# Substitutions in a nanobody against a Sphingobacterium DUF4469 protein

The target is a DUF4469 domain-containing protein from Sphingobacterium.

Target sequence: MAKQESLVKIRGTIGDLSFSKHRERGYEVRMKGGVDRARIMSDPNFERTRENMSEFASATQMAKVIRLQLNNLSRGVADKSFRNRLVSTVYRIQKADTVSPRGQRTFRPENSGQLKGLEINGASSLRFMFGGDLPTAYDRSSGEVTLNIPEFNPREKVTLLEGATHVQFTLAAVEQALDMDDLPRPEVQHSSYIPLIGVHQAETIQVNLPPATDKVVYILVGISTYQEANGAFYPLKNNPHNALTIVDVDLP

Starting nanobody, numbered sequentially along the chain: QVQLQESGGGLVQPGGSLRLSCAASGFDFFDSLLSWVRQAPGEGREWVSSIMVLVGETYYADSVKGRFTIARDNVKNTLYLLMDSLKSDDTAVYYCARAPILRPSRGFSWGQGTQVTVSS

In silico complex, binder last:
Amino acid sequence: MAKQESLVKIRGTIGDLSFSKHRERGYEVRMKGGVDRARIMSDPNFERTRENMSEFASATQMAKVIRLQLNNLSRGVADKSFRNRLVSTVYRIQKADTVSPRGQRTFRPENSGQLKGLEINGASSLRFMFGGDLPTAYDRSSGEVTLNIPEFNPREKVTLLEGATHVQFTLAAVEQALDMDDLPRPEVQHSSYIPLIGVHQAETIQVNLPPATDKVVYILVGISTYQEANGAFYPLKNNPHNALTIVDVDLP
Amino acid sequence: QVQLQESGGGLVQPGGSLRLSCAASGFDFFDSLLSWVRQAPGEGREWVSSIMVLVGETYYADSVKGRFTIARDNVKNTLYLLMDSLKSDDTAVYYCARAPILRPSRGFSWGQGTQVTVSS
């Protein structure tokens, strides 16, 4: 945006030029937006850029679908970067589309594997919070999803955080949605509140999806921190206390 | 509210190099297509190069491909154009421009430009 540097300050439009005043930028002159945009957007050398802008906008819409499926799980865990990291991941998935022409590449379910490892909280990861294995299993024919929490000593395996007295694991699983018309909700189960003192005995938690689904399935594992006082548990919602990760993406 | 301030222009001999900078503020840096656009005397504006900030994908006009490199610094919110193997045809005022990707109908916001002159 070019600034006016004359002794005479003007507002309004003269020909293709627009004159305005802004509190912080002073008097300004710019080309009418529509004319400038049309010239650049029609430039043959800009064709590849136009195509990729269209695909980026598509990625934003699909990322919104995924984000809305996970909305209840992500509350209190998602950091400010989550939306952008999800869009970037979906955009990369779209580039793997070998069927559609340039500018129209789209999110195809068979390419969903790149969502594996996505951290809902970019300031904290499941591996940062818990140093042990957290194996999951999924039987597509029955719909059963399990998380096997090992026996562990929290002093050895859990990142110790000021104010935390307990942790709780979360298992979630959900069938992939591809649009806003059908948004399956995650099936969710939580472990017991695990005190950070002593040794926790092995614990298995389970959720159930519809048997024999033909959809991609996301499996998520999280860890959340709590402070117990007077018999009540108060969540520690600040980064880096909580993590939620897409630990597996199962293709039909 | 959008502010774009170019710098780094100057006089250079053919075959020389320059680095242009554009300091950017007042908008969502990641929801941006950032571009370099140039205007030679008596001519219209010619698109040179663009970068989609979030994903880092770069695009070049055929006239500059292989000679110019667009880059950004996400920490400093700064756009760069590294120009090598400069030719007299590259003489122009170089503008930094921003378009929002999510609302593309809003058009481009422009800086004031920096002069690049390539002459022997």

Every structure and outcome here is a computed prediction, and none has been measured in the laboratory.

## Step 1: L54Y

Given L54Y, the nanobody's predicted binding to the target drops. Leu54, in the binder's CDR2, nestles against Phe56, Asn84 and Val87 on the target's helices. With tyrosine there, the nanobody cannot be placed reliably, so there are no new contacts to inspect. A plausible reading is that this largely nonpolar spot suits leucine better than a longer, rigid ring tipped with a hydroxyl. The starting sequence remains the working design.

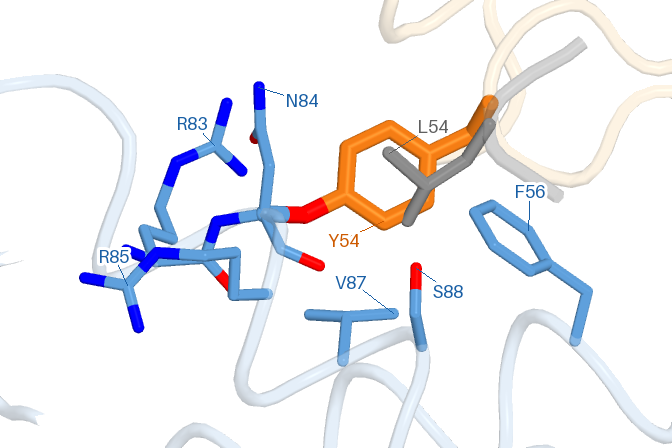
L54Y near target Phe56, Asn84 and Val87, with the old side chain in gray, the new one in orange and target residues in blue. Each close-up shows one of several predicted models, with close polar atoms joined by dashes; the text follows the consensus of the predictions, so the two can differ.

## Step 2: M52I

In this model, M52I appears to leave the nanobody worse at binding the target. Met52, also in CDR2, lies against target Asn52 and Phe56, whereas the isoleucine variant has no dependable placement. Both side chains are hydrophobic and similar in volume, which points to shape: methionine is slender and flexible, while isoleucine branches beside the backbone. The working design keeps Met52.

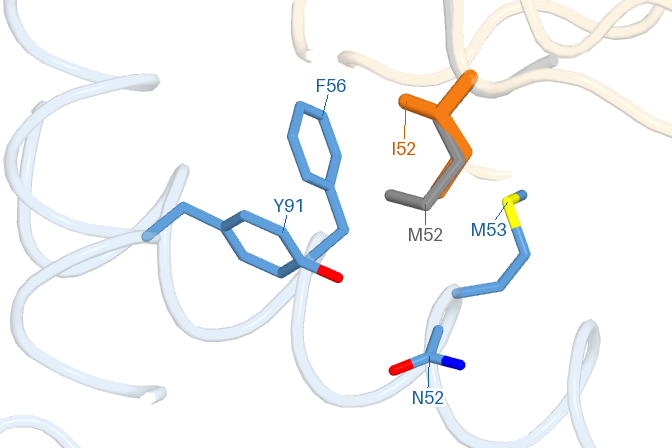
The binder's M52I substitution beside target Asn52, Met53, Phe56 and Tyr91.

## Step 3: L54Q

For L54Q, computed binding to the target is lower. The arrangement of the complex becomes uncertain, leaving the original contacts of binder Leu54 as the only guide. Glutamine is close to leucine in size, but it would bring a polar amide up to target Phe56 and Val87. Those side chains probably offer little to replace the hydrogen bonds an amide makes with water. Leu54 stays.

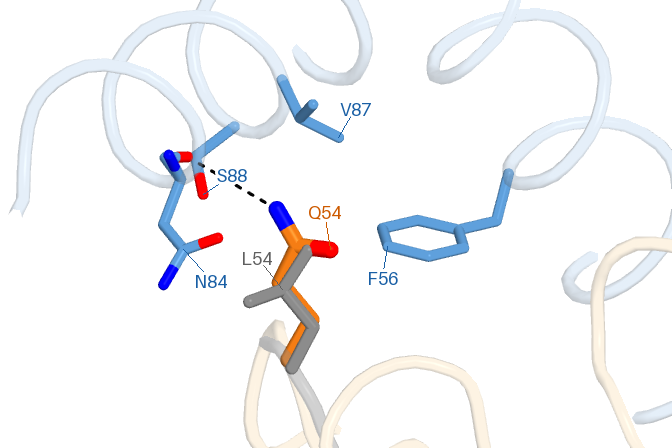
L54Q with target Phe56, Asn84, Val87 and Ser88.

## Step 4: L54W

The L54W variant is predicted to bind the target worse. Tryptophan offers ample hydrophobic surface, yet no trustworthy fit emerges to replace that of leucine against target Phe56, Asn84 and Val87. Taken with tyrosine and glutamine, this suggests that binder position 54 needs both nonpolar character and moderate size. The working design is unchanged.

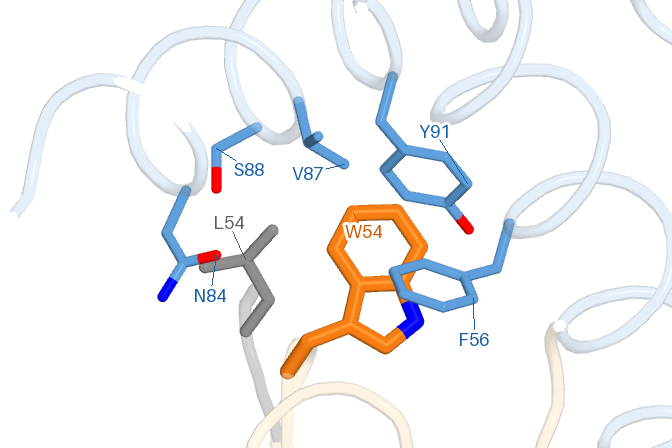
L54W among target Phe56, Asn84, Val87 and Tyr91.

## Step 5: E57W

It seems that E57W, when placed in the working design, is highly unfavorable to modelled binding. Glu57 in the binder's CDR2 forms hydrogen bonds with target Asn52 and Tyr91, rests against that same tyrosine and makes a salt bridge with target Lys95. The tryptophan variant yields no convincing complex. Its bulky, neutral ring can neither pair with lysine's charge nor accept hydrogen bonds as a carboxylate does, which likely accounts for much of the loss. Glu57 is retained.

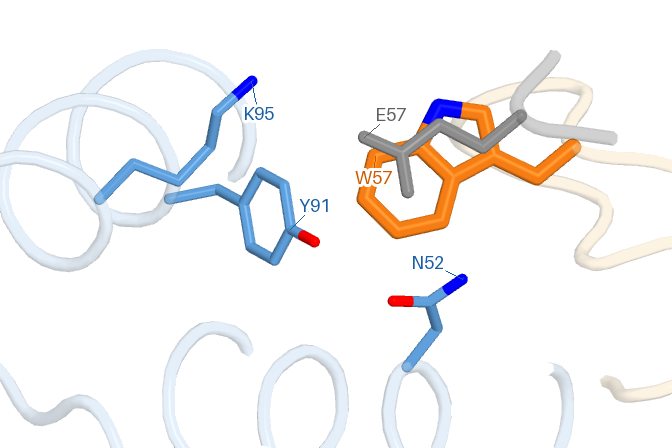
E57W beside target Asn52, Tyr91 and Lys95.

## Step 6: E57T

With E57T in place, predicted binding falls. How the variant sits on the target is unresolved. Threonine can form hydrogen bonds, but it is uncharged and probably too short to link target Asn52, Tyr91 and Lys95 as glutamate does. Polarity alone appears insufficient, and the binder keeps Glu57.

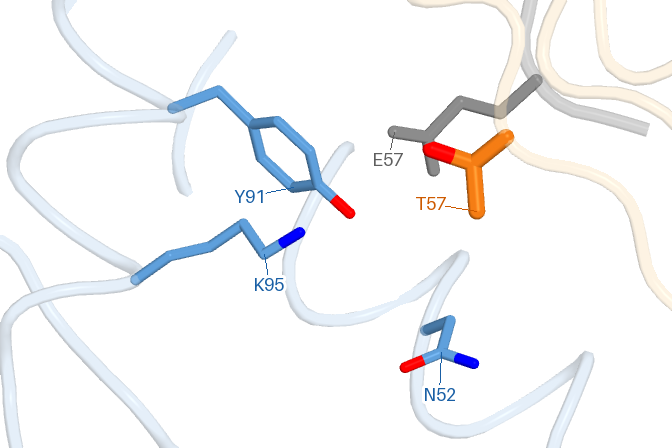
E57T with target Asn52, Tyr91 and Lys95.

## Step 7: E57G

Given E57G, the nanobody's expected binding drops. Glycine removes the side chain that engaged target Asn52, Tyr91 and Lys95, and the prediction settles on no clear binding mode. Because large, small and absent side chains all do worse, the likeliest explanation is that glutamate's own interactions matter. The substitution is set aside.

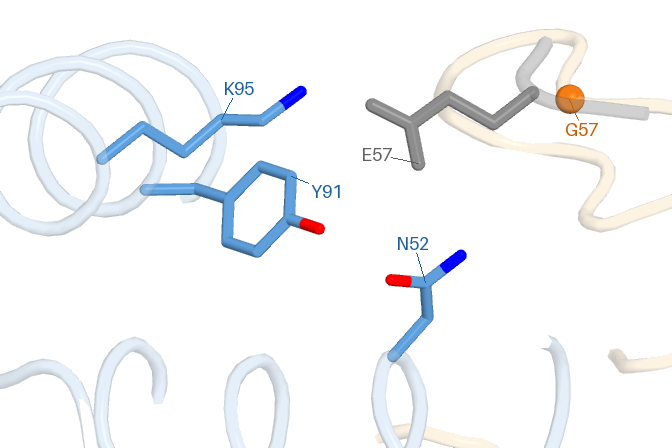
E57G near target Asn52, Tyr91 and Lys95.

## Step 8: F108Y

In this model, F108Y appears to leave the nanobody no better or worse at binding. Phe108 in the binder's CDR3 leans on target Ile40. With tyrosine, the nanobody shifts, the ring meets target Met41 instead, and binder Trp47 gains a contact with target Asp43. Exchanging one hydrophobic neighbor for another may be a roughly even trade. The working design keeps Phe108.

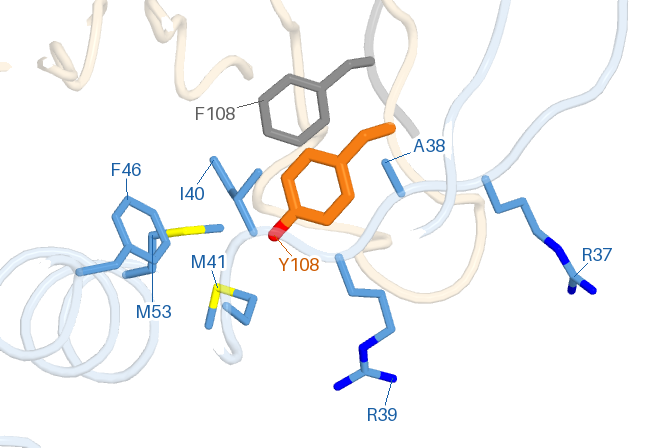
F108Y near target Arg37, Ile40, Met41 and Phe46.

## Step 9: M52F

For M52F, modelled binding to the target is lower. Binder Met52 fits against target Asn52 and Phe56, but the phenylalanine variant cannot be positioned with any certainty. An aromatic neighbor on the target does not guarantee that a ring will help. As with isoleucine, the replacement may lack the flexibility to follow this surface, so methionine stays.

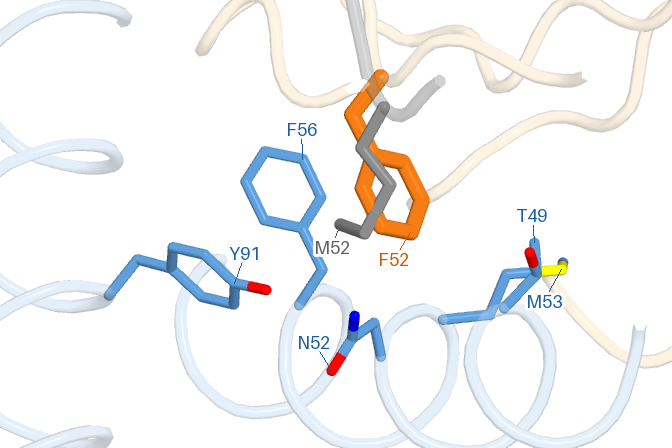
The binder's M52F substitution with target Thr49, Asn52, Met53, Phe56 and Tyr91.

## Step 10: P104I

The P104I variant is predicted to bind the target better. Pro104 in the binder's CDR3 makes a backbone hydrogen bond with target Arg37. After the substitution, the nanobody settles differently, and Ile104 lies against target Phe46 and Met53 instead. Covering these nonpolar side chains plausibly outweighs the lost hydrogen bond, and releasing proline's constraint on the backbone may also help. P104I joins the working design.

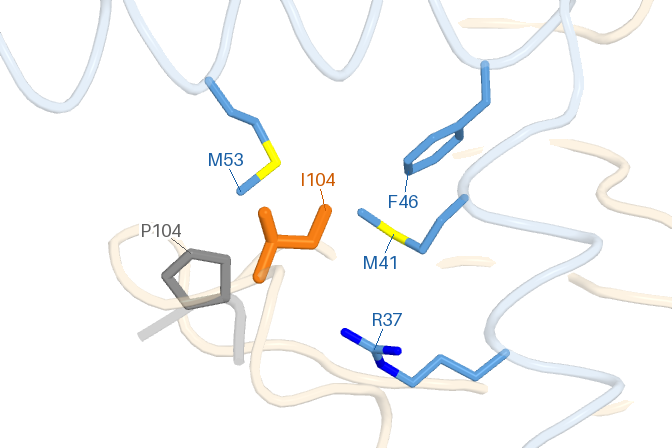
P104I with target Arg37, Met41, Phe46 and Met53.

## Step 11: P100D

It seems that P100D, when placed in the working design, is highly favorable to predicted binding. Neither proline nor aspartate at this CDR3 position keeps a consistent contact with the target. The new interaction appears elsewhere, as a salt bridge between Asp31 in the binder's CDR1 and target Arg83.

Local contacts therefore do not explain the large gain. Replacing proline may let CDR3 and its neighboring loops settle more favorably, though that is an inference. The working design now carries P104I+P100D.

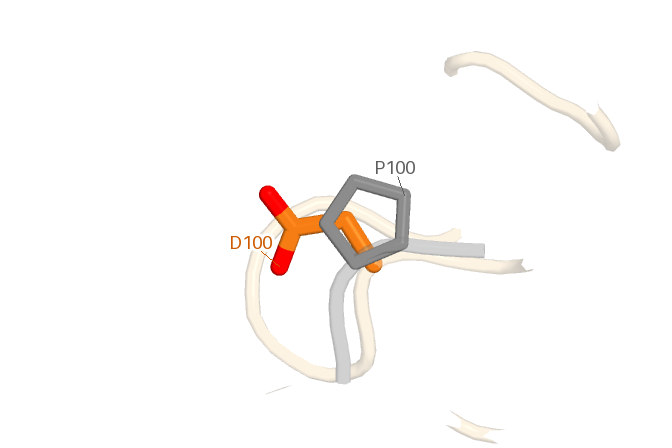
P100D in the binder, with no target residue close enough to be drawn.

## Step 12: A99L

With A99L in place, computed binding rises. Ala99 in the binder's CDR3 only grazes target Met53, while the longer leucine makes firm contact with it. Binder Leu102 also gains a contact with target Ala57, although binder Ile104 loses its contact with target Met53. Leucine seems to fill nonpolar space that alanine left open, enough to make the exchange worthwhile. The working design becomes P104I+P100D+A99L.

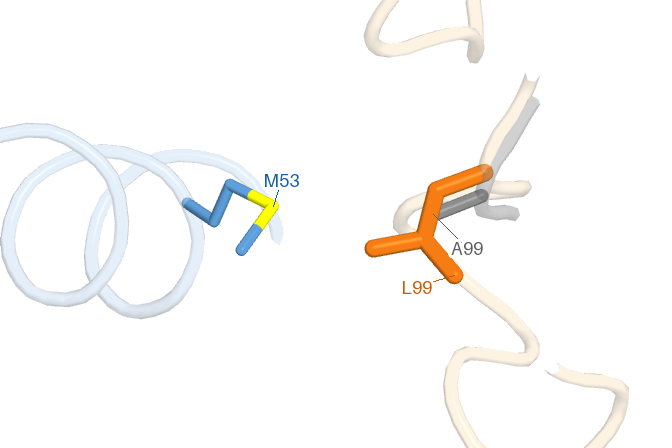
A99L beside target Met53.

## Step 13: S105R

Given S105R, the nanobody's predicted binding stays about level. Ser105 in the binder's CDR3 has no lasting contact with the target, and arginine merely brushes target Arg37. A glancing encounter between two positive side chains offers little, and both may remain solvated enough to avoid a penalty. Ser105 is kept.

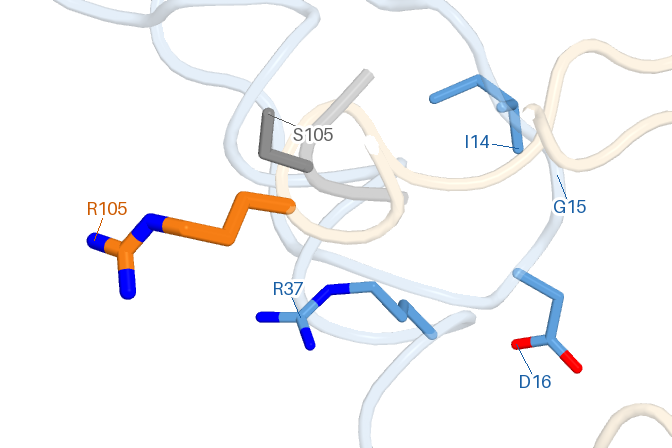
S105R near target Ile14, Gly15, Asp16 and Arg37.

## Step 14: I101F

In this model, I101F appears to leave the nanobody far worse at binding the target. Ile101 in the binder's CDR3 sits against target Met53 and Phe56, and phenylalanine keeps both partners. The losses lie elsewhere: binder Leu33 parts from target Met53, binder Glu57 loses its hydrogen bond to target Asn52, and binder Leu102 leaves target Ala57. The larger ring may act as a wedge, holding its own contacts while loosening others across all three CDRs. Ile101 stays.

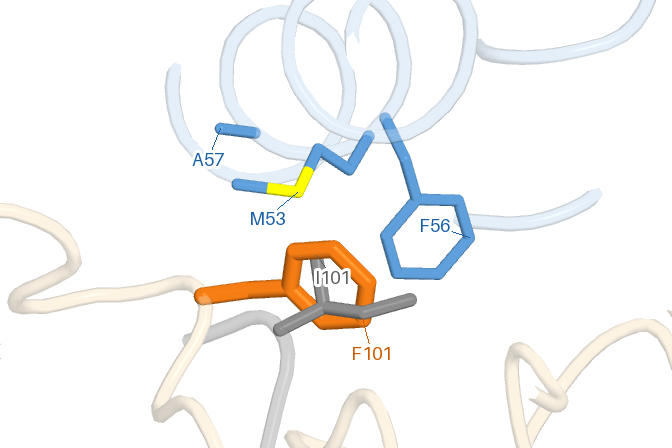
I101F with target Met53, Phe56 and Ala57.

## The final design

The best design of the series carries A99L+P100D+P104I, all in CDR3. It is predicted to bind far better than the starting nanobody, and its interface is modelled with confidence.

Final sequence: QVQLQESGGGLVQPGGSLRLSCAASGFDFFDSLLSWVRQAPGEGREWVSSIMVLVGETYYADSVKGRFTIARDNVKNTLYLLMDSLKSDDTAVYYCARLDILRISRGFSWGQGTQVTVSS

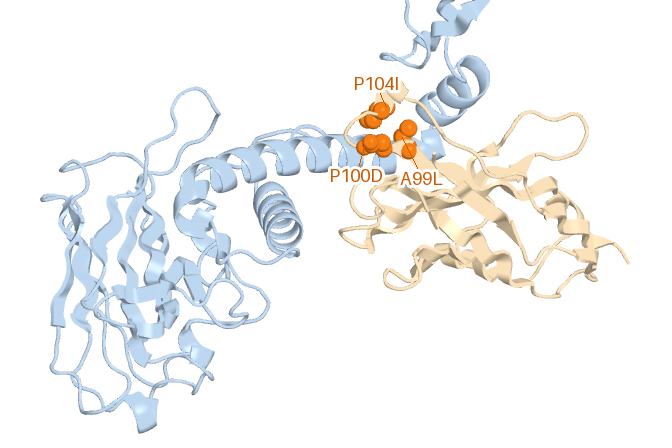
The whole final complex, with the target in pale blue, the binder in pale orange and the side chains that differ from the start as orange spheres.

## What this target wants from a binder

The predictions favor well-fitted, nonaromatic hydrophobic side chains around target Met53 and Phe56. Binder Leu33, Leu99 and Ile101 cover the methionine, while binder Met52, Leu54, Val55 and Ile101 surround the phenylalanine. Binder Leu102 extends this patch to target Ala57 and Thr60. The framework takes part too, with binder Val37, Trp47 and Trp110 joining CDR3's Phe108 around target Ile40.

Among the polar contacts, glutamate at binder position 57 has the best support, engaging target Asn52, Tyr91 and Lys95. The final model also pairs binder Asp31 with target Arg83, binder Arg45 with target Asp36, and binder Tyr59 with target Asn52, although no step tests those positions directly.

In CDR3, the predictions prefer leucine to alanine at 99, and aspartate at 100 and isoleucine at 104 to proline. Neither of the last two holds a steady target contact in the final model, so their value may lie partly in loop shape. Tyrosine at binder position 108 and arginine at 105 are tolerated without predicted benefit.

The predictions argue against aromatic rings at binder positions 52, 54 and 101, isoleucine at 52, a polar amide at 54, and loss of the carboxylate at 57. They favor adding bulk where a small side chain falls short of the target, as at position 99, and preserving size and shape where the fit is already close.